Client: Which surface of the target does the binder cover?

Consultant: The target is an acylphosphatase from Campylobacterales. The binder, an 80-residue helical minibinder, covers a patch formed mainly by two loops and the start of a helix. Every structure and outcome here is a prediction, with no binding measurements behind it.

Client: These are my starting sequences.

Target: MKRYRCIVKGVVQGVWYRKHVAEAAEAAGFLGYVQNLPDGSVEAVADMEAERLEEFEKILKKGSPLSQVESIVCEEVPYDTPFHDFRIVR

Binder: QRFARLQSAGFRRFLRLFRREARHIRTEGLSEKERQLKYRDYMLRIARKNGLIDALYEAQEKVSEEEFTALLDAVVAEVQ

In silico complex, binder last:
């Protein structure tokens, strides 16, 4: 079990992106969060086995009907307090 | 009013500003997705220019893309 922090750039704020990602991530059994960042990107943090990173990235790339993802960069980060759901952080 | 829960001062101002743009928005022959994308560009520009990003986010928590598009479709139809 590892924790990944992903930064998503593109048209990803103001387009229901966090809603669609949170719904898809929860349906797939991921635990973590998504958050709008001040620079216009979205941060997504989730715990998973490394083999599932491609699945998570696919969710982030699909986004919402109105989003346009230009890049996704994911890095492993220190595992800390466990997540118990997948939620939207403001 | 179909979307009464969207009555924050910021969202009312957003709708007023969008209404002014709506006279010029051409949607003839566009699919729902094409209208959504066109409205997306207008709504993001209006919200950024006028400091209304938070009001837009609050509204989007309460309605889907389809419901929001229907609201904007109605505004466009009313002013044309």
């Amino acid at each position: 079990m590892k924790r990944y922090r992903c930064i998503v750039k593109g048209v990803v704020q103001g387009v229901w992106y966090r809603k669609h990602v949170a719904e898809a991530a929860e349906a797939a059994g991921f635990l973590g969060y998504v958050q709008n960042l001040p620079d216009g990107s979205v941060e997504a943090v989730a715990d998973m086995e490394a083999e599932r990173l491609e699945e998570f990235e696919k969710i982030l790339k699909k986004g919402s009907p109105l989003s346009q993802v230009e890049s996704i960069v994911c890095e492993e980060v220190p595992y800390d307090t466990p997540f118990h759901d997948f939620r939207i952080v403001r | 009013q179909r979307f009464a829960r969207l009555q924050s001062a910021g969202f009312r101002r957003f709708l007023r500003l969008f209404r002014r743009e709506a006279r010029h928005i051409r949607t003839e022959g566009l699919s729902e997705k094409e209208r959504q994308l066109k409205y997306r560009d207008y709504m993001l520009r209006i919200a950024r220019k006028n400091g209304l990003i938070d009001a837009l986010y609050e509204a989007q928590e309460k309605v889907s893309e389809e419901e929001f598009t229907a609201l904007l479709d109605a505004v466009v139809a009313e002013v044309q």

The first trial is p.Arg40Leu, in the binder's second helix.

Consultant: It underperforms the starting design in silico. Arg40 lies against target Val11, Val15 and Leu66 and hydrogen-bonds to the Leu66 backbone. Leucine keeps only the Val15 contact, probably because it lacks both arginine's reach and its hydrogen-bond donors.

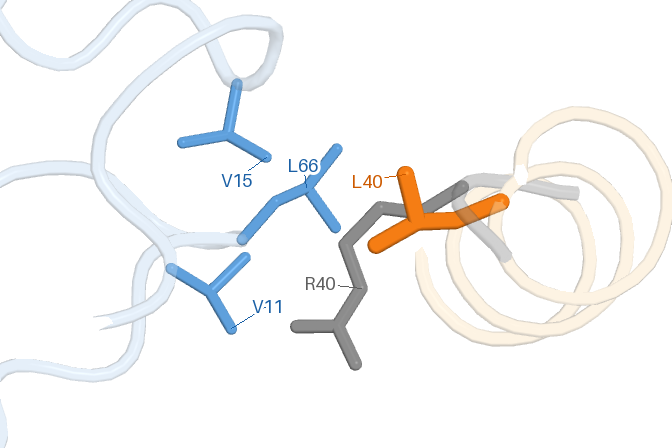
Binder p.Arg40Leu beside target Val11, Val15 and Leu66, with the old side chain gray, the new one orange and target residues blue. Throughout, dashed lines are the polar contacts of just the one model drawn; the text follows the consensus of the predictions, so the two can differ.

Client: What about p.Val63Ala, in the loop between the third and fourth helices?

Consultant: It ties with the incumbent, our best design so far. Binder residue 63 hydrogen-bonds to target Trp16 through its backbone, which alanine does equally well.

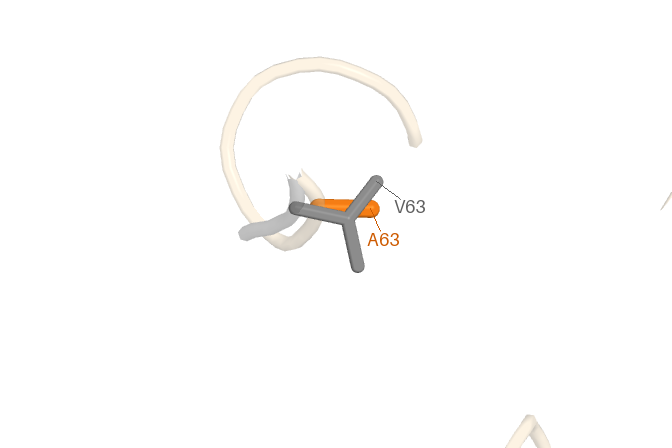
Binder p.Val63Ala, with no target residue near enough to draw.

Client: And p.Tyr57His, in the third helix?

Consultant: The result is about level. Tyrosine hydrogen-bonds to target Gln13 and rests on Gln13 and Gly14. Histidine bonds to the Gly14 backbone instead, apparently an even trade.

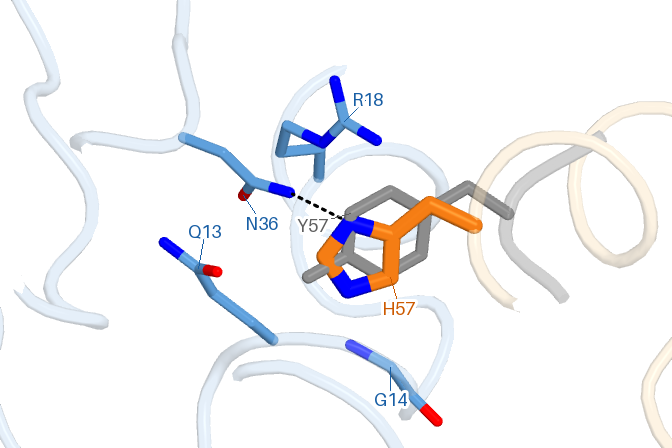
Binder p.Tyr57His with target Gln13, Gly14, Arg18 and Asn36.

Client: How does p.Val63Phe fare?

Consultant: It matches the incumbent. The backbone bond to target Trp16 persists and the ring adds no contact, so side-chain size seems to matter little here.

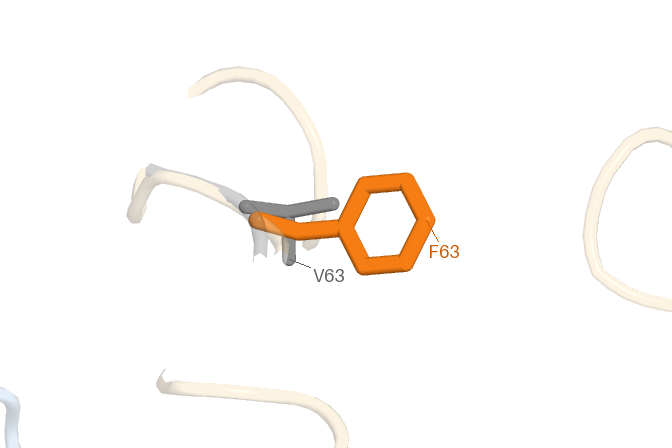
Binder p.Val63Phe, with no target residue within drawing range.

Client: Next is p.Lys33Ile, in the second helix.

Consultant: There is no real change. Lysine hydrogen-bonds to the backbone of target Pro65 and touches Leu66, while isoleucine simply leans on Pro65. Elsewhere, new salt bridges to target Arg18 and Lys19 may offset some lost packing.

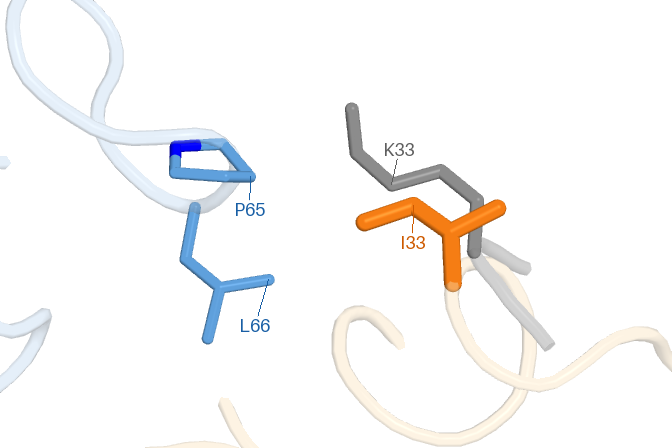
Binder p.Lys33Ile next to target Pro65 and Leu66.

Client: What does p.Arg40Gln do?

Consultant: In silico, it underperforms by a wide margin. Glutamine can donate hydrogen bonds, but may be too short to replace arginine's link to the target Leu66 backbone. That is a guess, since no reliable bound arrangement emerges.

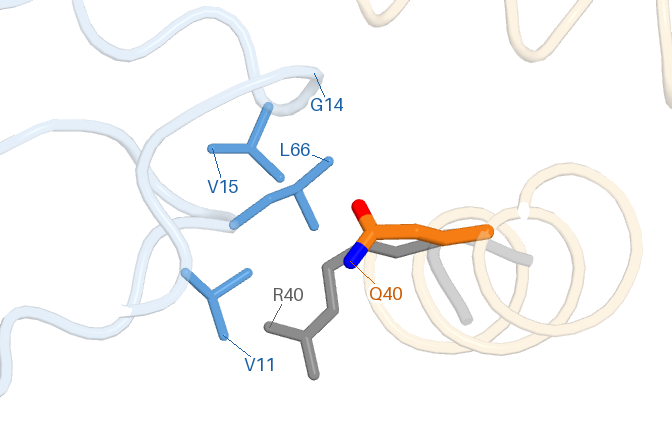
Binder p.Arg40Gln with target Val11, Gly14, Val15 and Leu66.

Client: And p.Glu65Trp, in the fourth helix?

Consultant: That one is a draw. Glutamate touches target Trp16, His20 and Leu66 and hydrogen-bonds to His20. Tryptophan keeps only Trp16 and Leu66, suggesting that the charge and the His20 bond are replaceable.

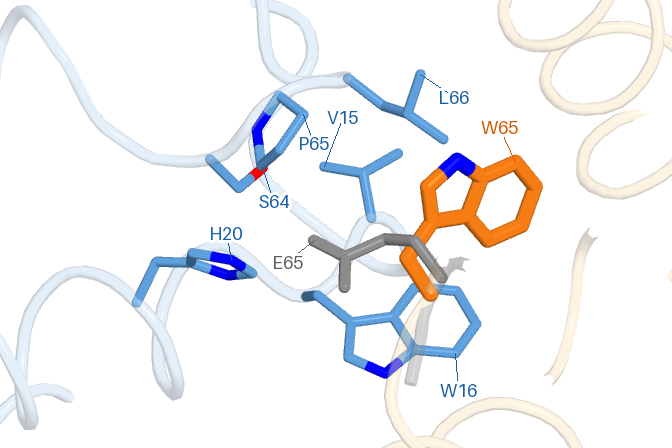
Binder p.Glu65Trp near target Trp16, His20, Pro65 and Leu66.

Client: What happens with p.Leu44Phe, in the second helix?

Consultant: The incumbent outperforms it in silico. Leucine sits against target Gly14, where the absence of a side chain allows a close approach. A rigid ring may crowd that spot, though this complex is too uncertain to confirm it.

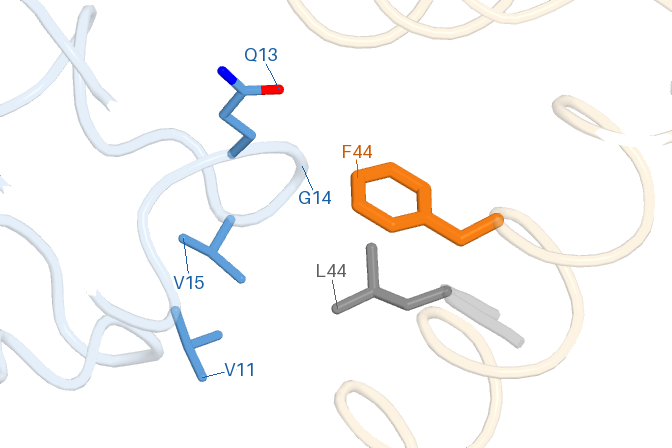
Binder p.Leu44Phe with target Val11, Gln13, Gly14 and Val15.

Client: Now p.Val63Tyr/p.Glu65Ile together.

Consultant: The pair outperforms in silico and becomes the incumbent. Tyr63 retains the backbone bond to target Trp16. Ile65 gives up the His20 contacts but nestles against target Trp16, Pro65 and Leu66, a hydrophobic cluster that plausibly suits a branched nonpolar side chain. Neither substitution appears alone, so the credit stays with the pair.

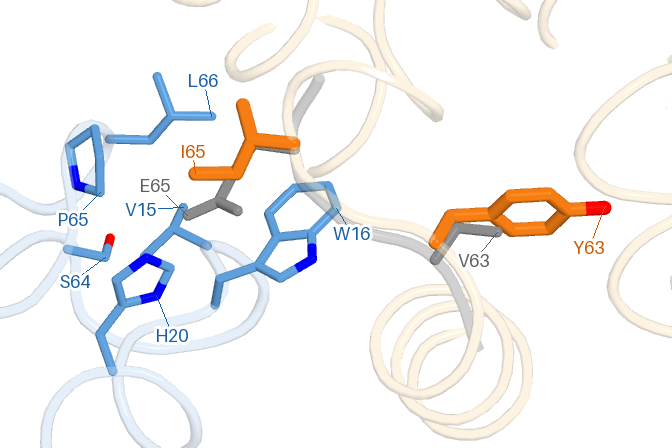
Binder p.Val63Tyr/p.Glu65Ile with target Trp16, His20, Pro65 and Leu66.

Client: How about p.Glu61Tyr/p.Ser64Trp, in the third helix and the following loop?

Consultant: This pair underperforms heavily in silico, with no trustworthy placement on the target. Glu61 has a salt bridge to target Arg90, while Ser64 only grazes Trp16. Lost charge, added bulk or both could be responsible.

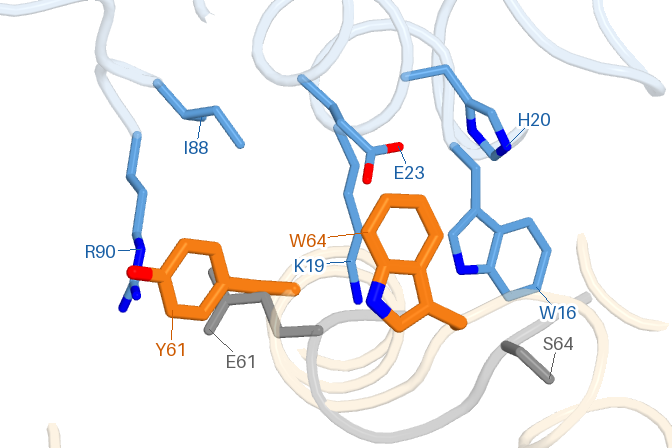
Binder p.Glu61Tyr/p.Ser64Trp near target Trp16, Lys19, His20, Ile88 and Arg90.

Client: What of p.Tyr57Ser?

Consultant: Serine outperforms tyrosine in silico and is carried forward. In the incumbent, Tyr57 hydrogen-bonds to target Gln13 and Asn36 and covers Gly14; serine hardly reaches the target. However, binder Gln60 gains hydrogen bonds to the Val15 and Trp16 backbones, and binder Glu61 pairs with Arg18. Removing the ring, which histidine does not achieve, may let the helix settle better.

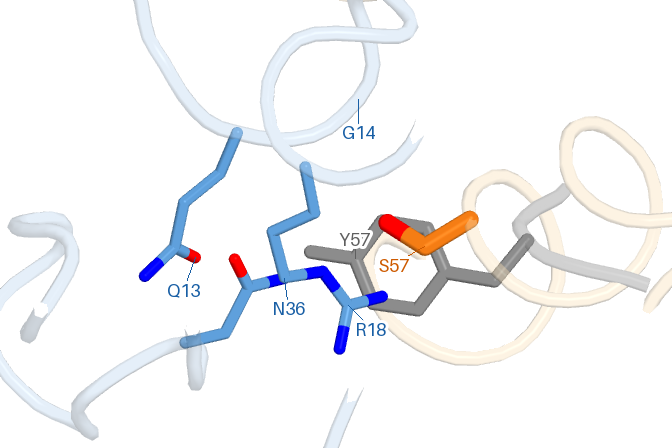
Binder p.Tyr57Ser with target Gln13, Gly14, Arg18 and Asn36.

Client: Then comes p.Arg40Tyr.

Consultant: It greatly underperforms the incumbent in silico. The ring touches target Trp16 and Leu66, but the Val15 contact and the Leu66 backbone bond disappear. Binder Lys33 and Leu37 also lose their hold on that loop.

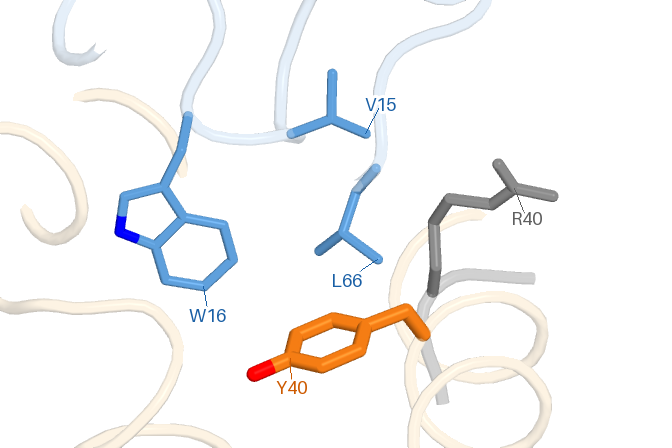
Binder p.Arg40Tyr beside target Val15, Trp16 and Leu66.

Client: And p.Phe68Thr, in the fourth helix?

Consultant: We have a new incumbent, as threonine outperforms phenylalanine in silico. Both touch target Trp16. Elsewhere, binder Ser57 gains a hydrogen bond to target Asn36, while binder Gln60 loses the one from its own backbone to Trp16. The smaller residue may fit more easily, but the contacts give no clear explanation.

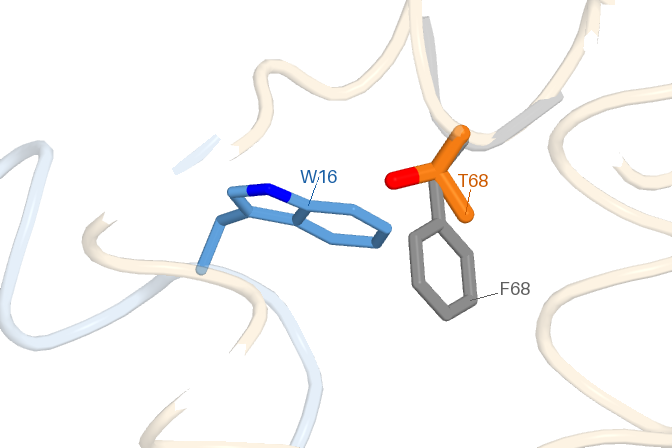
Binder p.Phe68Thr against target Trp16.

Client: Where does p.Gln60Arg, in the third helix, land?

Consultant: It underperforms sharply in silico. Glutamine lies along target Gly14, Val15 and Trp16, hydrogen-bonding to all three backbones. Arginine keeps only the Gly14 bond, and binder Met43 and Leu44 lose their packing. An amide both donates and accepts, which probably suits this loop better than a longer side chain that only donates.

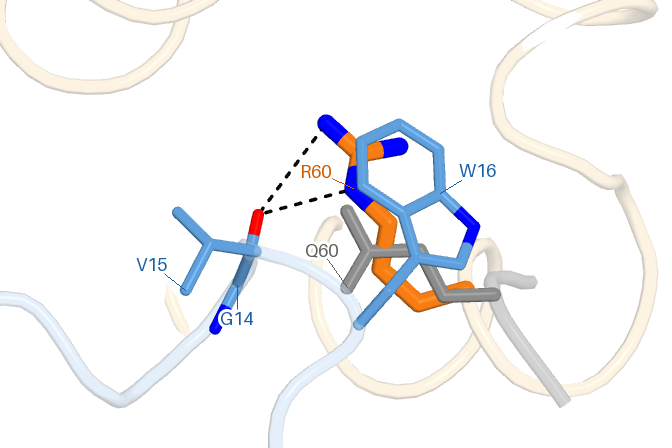
Binder p.Gln60Arg with target Gly14, Val15 and Trp16.

Client: What about p.Gln36Phe/p.Thr68Phe, in the second and fourth helices?

Consultant: The incumbent far outperforms this pair in silico. Gln36 rests on target Leu66, whereas Phe36 only brushes it, and binder Leu37 loses that contact. Phe68 still touches target Trp16 but undoes an earlier gain. That likely contributes, though the effect of Phe36 alone is unknown.

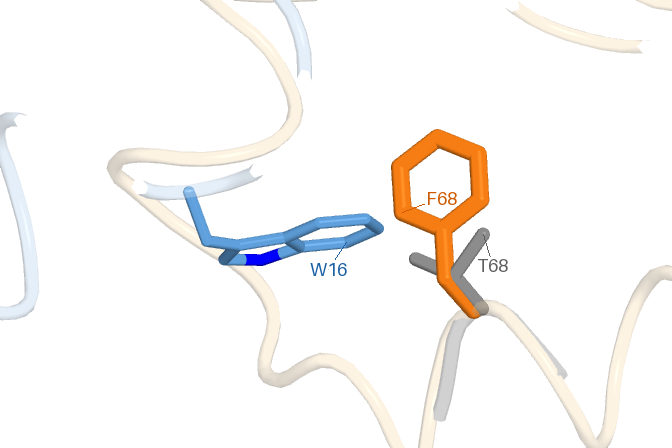
Binder p.Gln36Phe/p.Thr68Phe, shown at position 68 with target Trp16.

Client: How does p.Arg40Gly do?

Consultant: Glycine underperforms in silico. With no side chain, it loses the packing on target Val15 and the Leu66 backbone bond, and scarcely meets Leu66 at all. It may also loosen the helix.

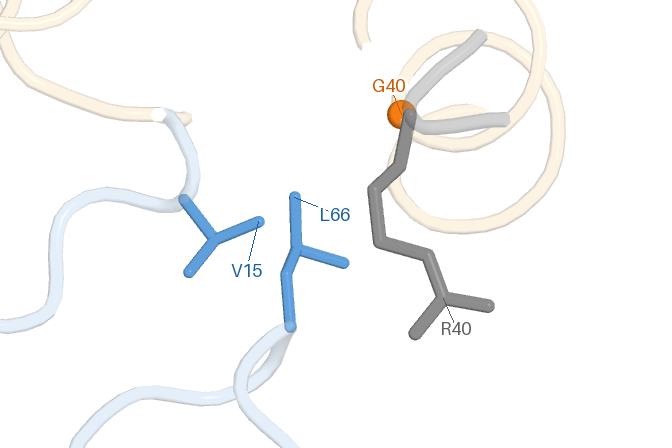
Binder p.Arg40Gly near target Val15 and Leu66.

Client: And p.Arg40Trp?

Consultant: It underperforms severely in silico. Tryptophan still touches target Val15 and Leu66, but the backbone bond is gone, and binder Gln36 and Leu37 lose contact with Leu66. Packing alone seems insufficient, and misplaced bulk may cost more than a gap.

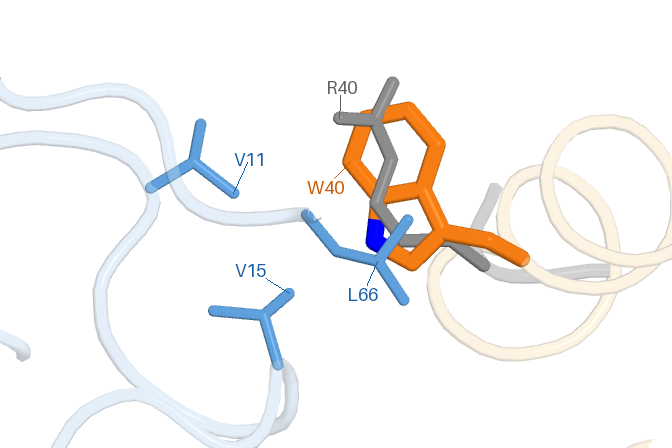
Binder p.Arg40Trp with target Val11, Val15 and Leu66.

Client: Which design is best overall?

Consultant: The one carrying p.Tyr57Ser/p.Val63Tyr/p.Glu65Ile/p.Phe68Thr. It far outperforms the starting design in silico, and its interface is predicted with confidence.

Final binder: QRFARLQSAGFRRFLRLFRREARHIRTEGLSEKERQLKYRDYMLRIARKNGLIDALSEAQEKYSIEETTALLDAVVAEVQ

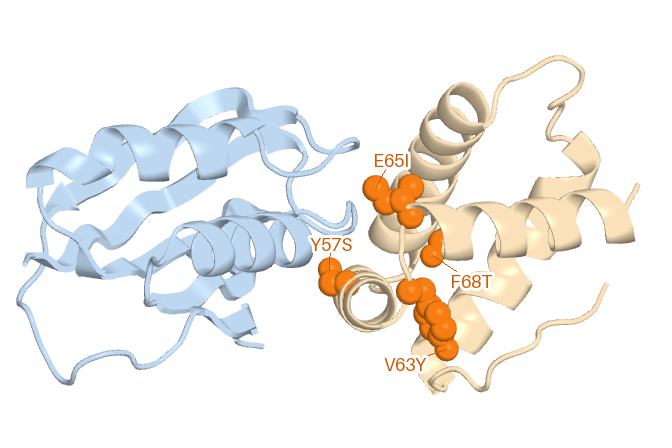
The final complex, with the target pale blue, the binder pale orange and the substituted side chains as orange spheres.

Client: So what does this target want from a binder?

Consultant: The predictions favor precise hydrogen bonds to its loop backbones, surrounded by compact packing. Binder Arg40 reaches the target Leu66 backbone, and every replacement tried underperforms. Binder Gln60 supplies an amide along target Gly14, Val15 and Trp16.

Around target Trp16, the favored design places Met43, nonpolar Ile65 and small Thr68. Binder Leu44 covers target Gly14 and Val15, while binder Gln36 and Leu37 flank target Leu66. A small serine is preferred at binder position 57, and binder Glu58 and Glu61 complement target Arg90, with Glu61 also reaching Arg18. Binder position 63 works through its backbone and tolerates varied side chains.

The predictions argue against replacing Arg40, putting arginine at 60, or placing phenylalanine at 44 or 68. Aromatics at 36, 61 and 64 also deserve caution, although the evidence there comes only from paired substitutions.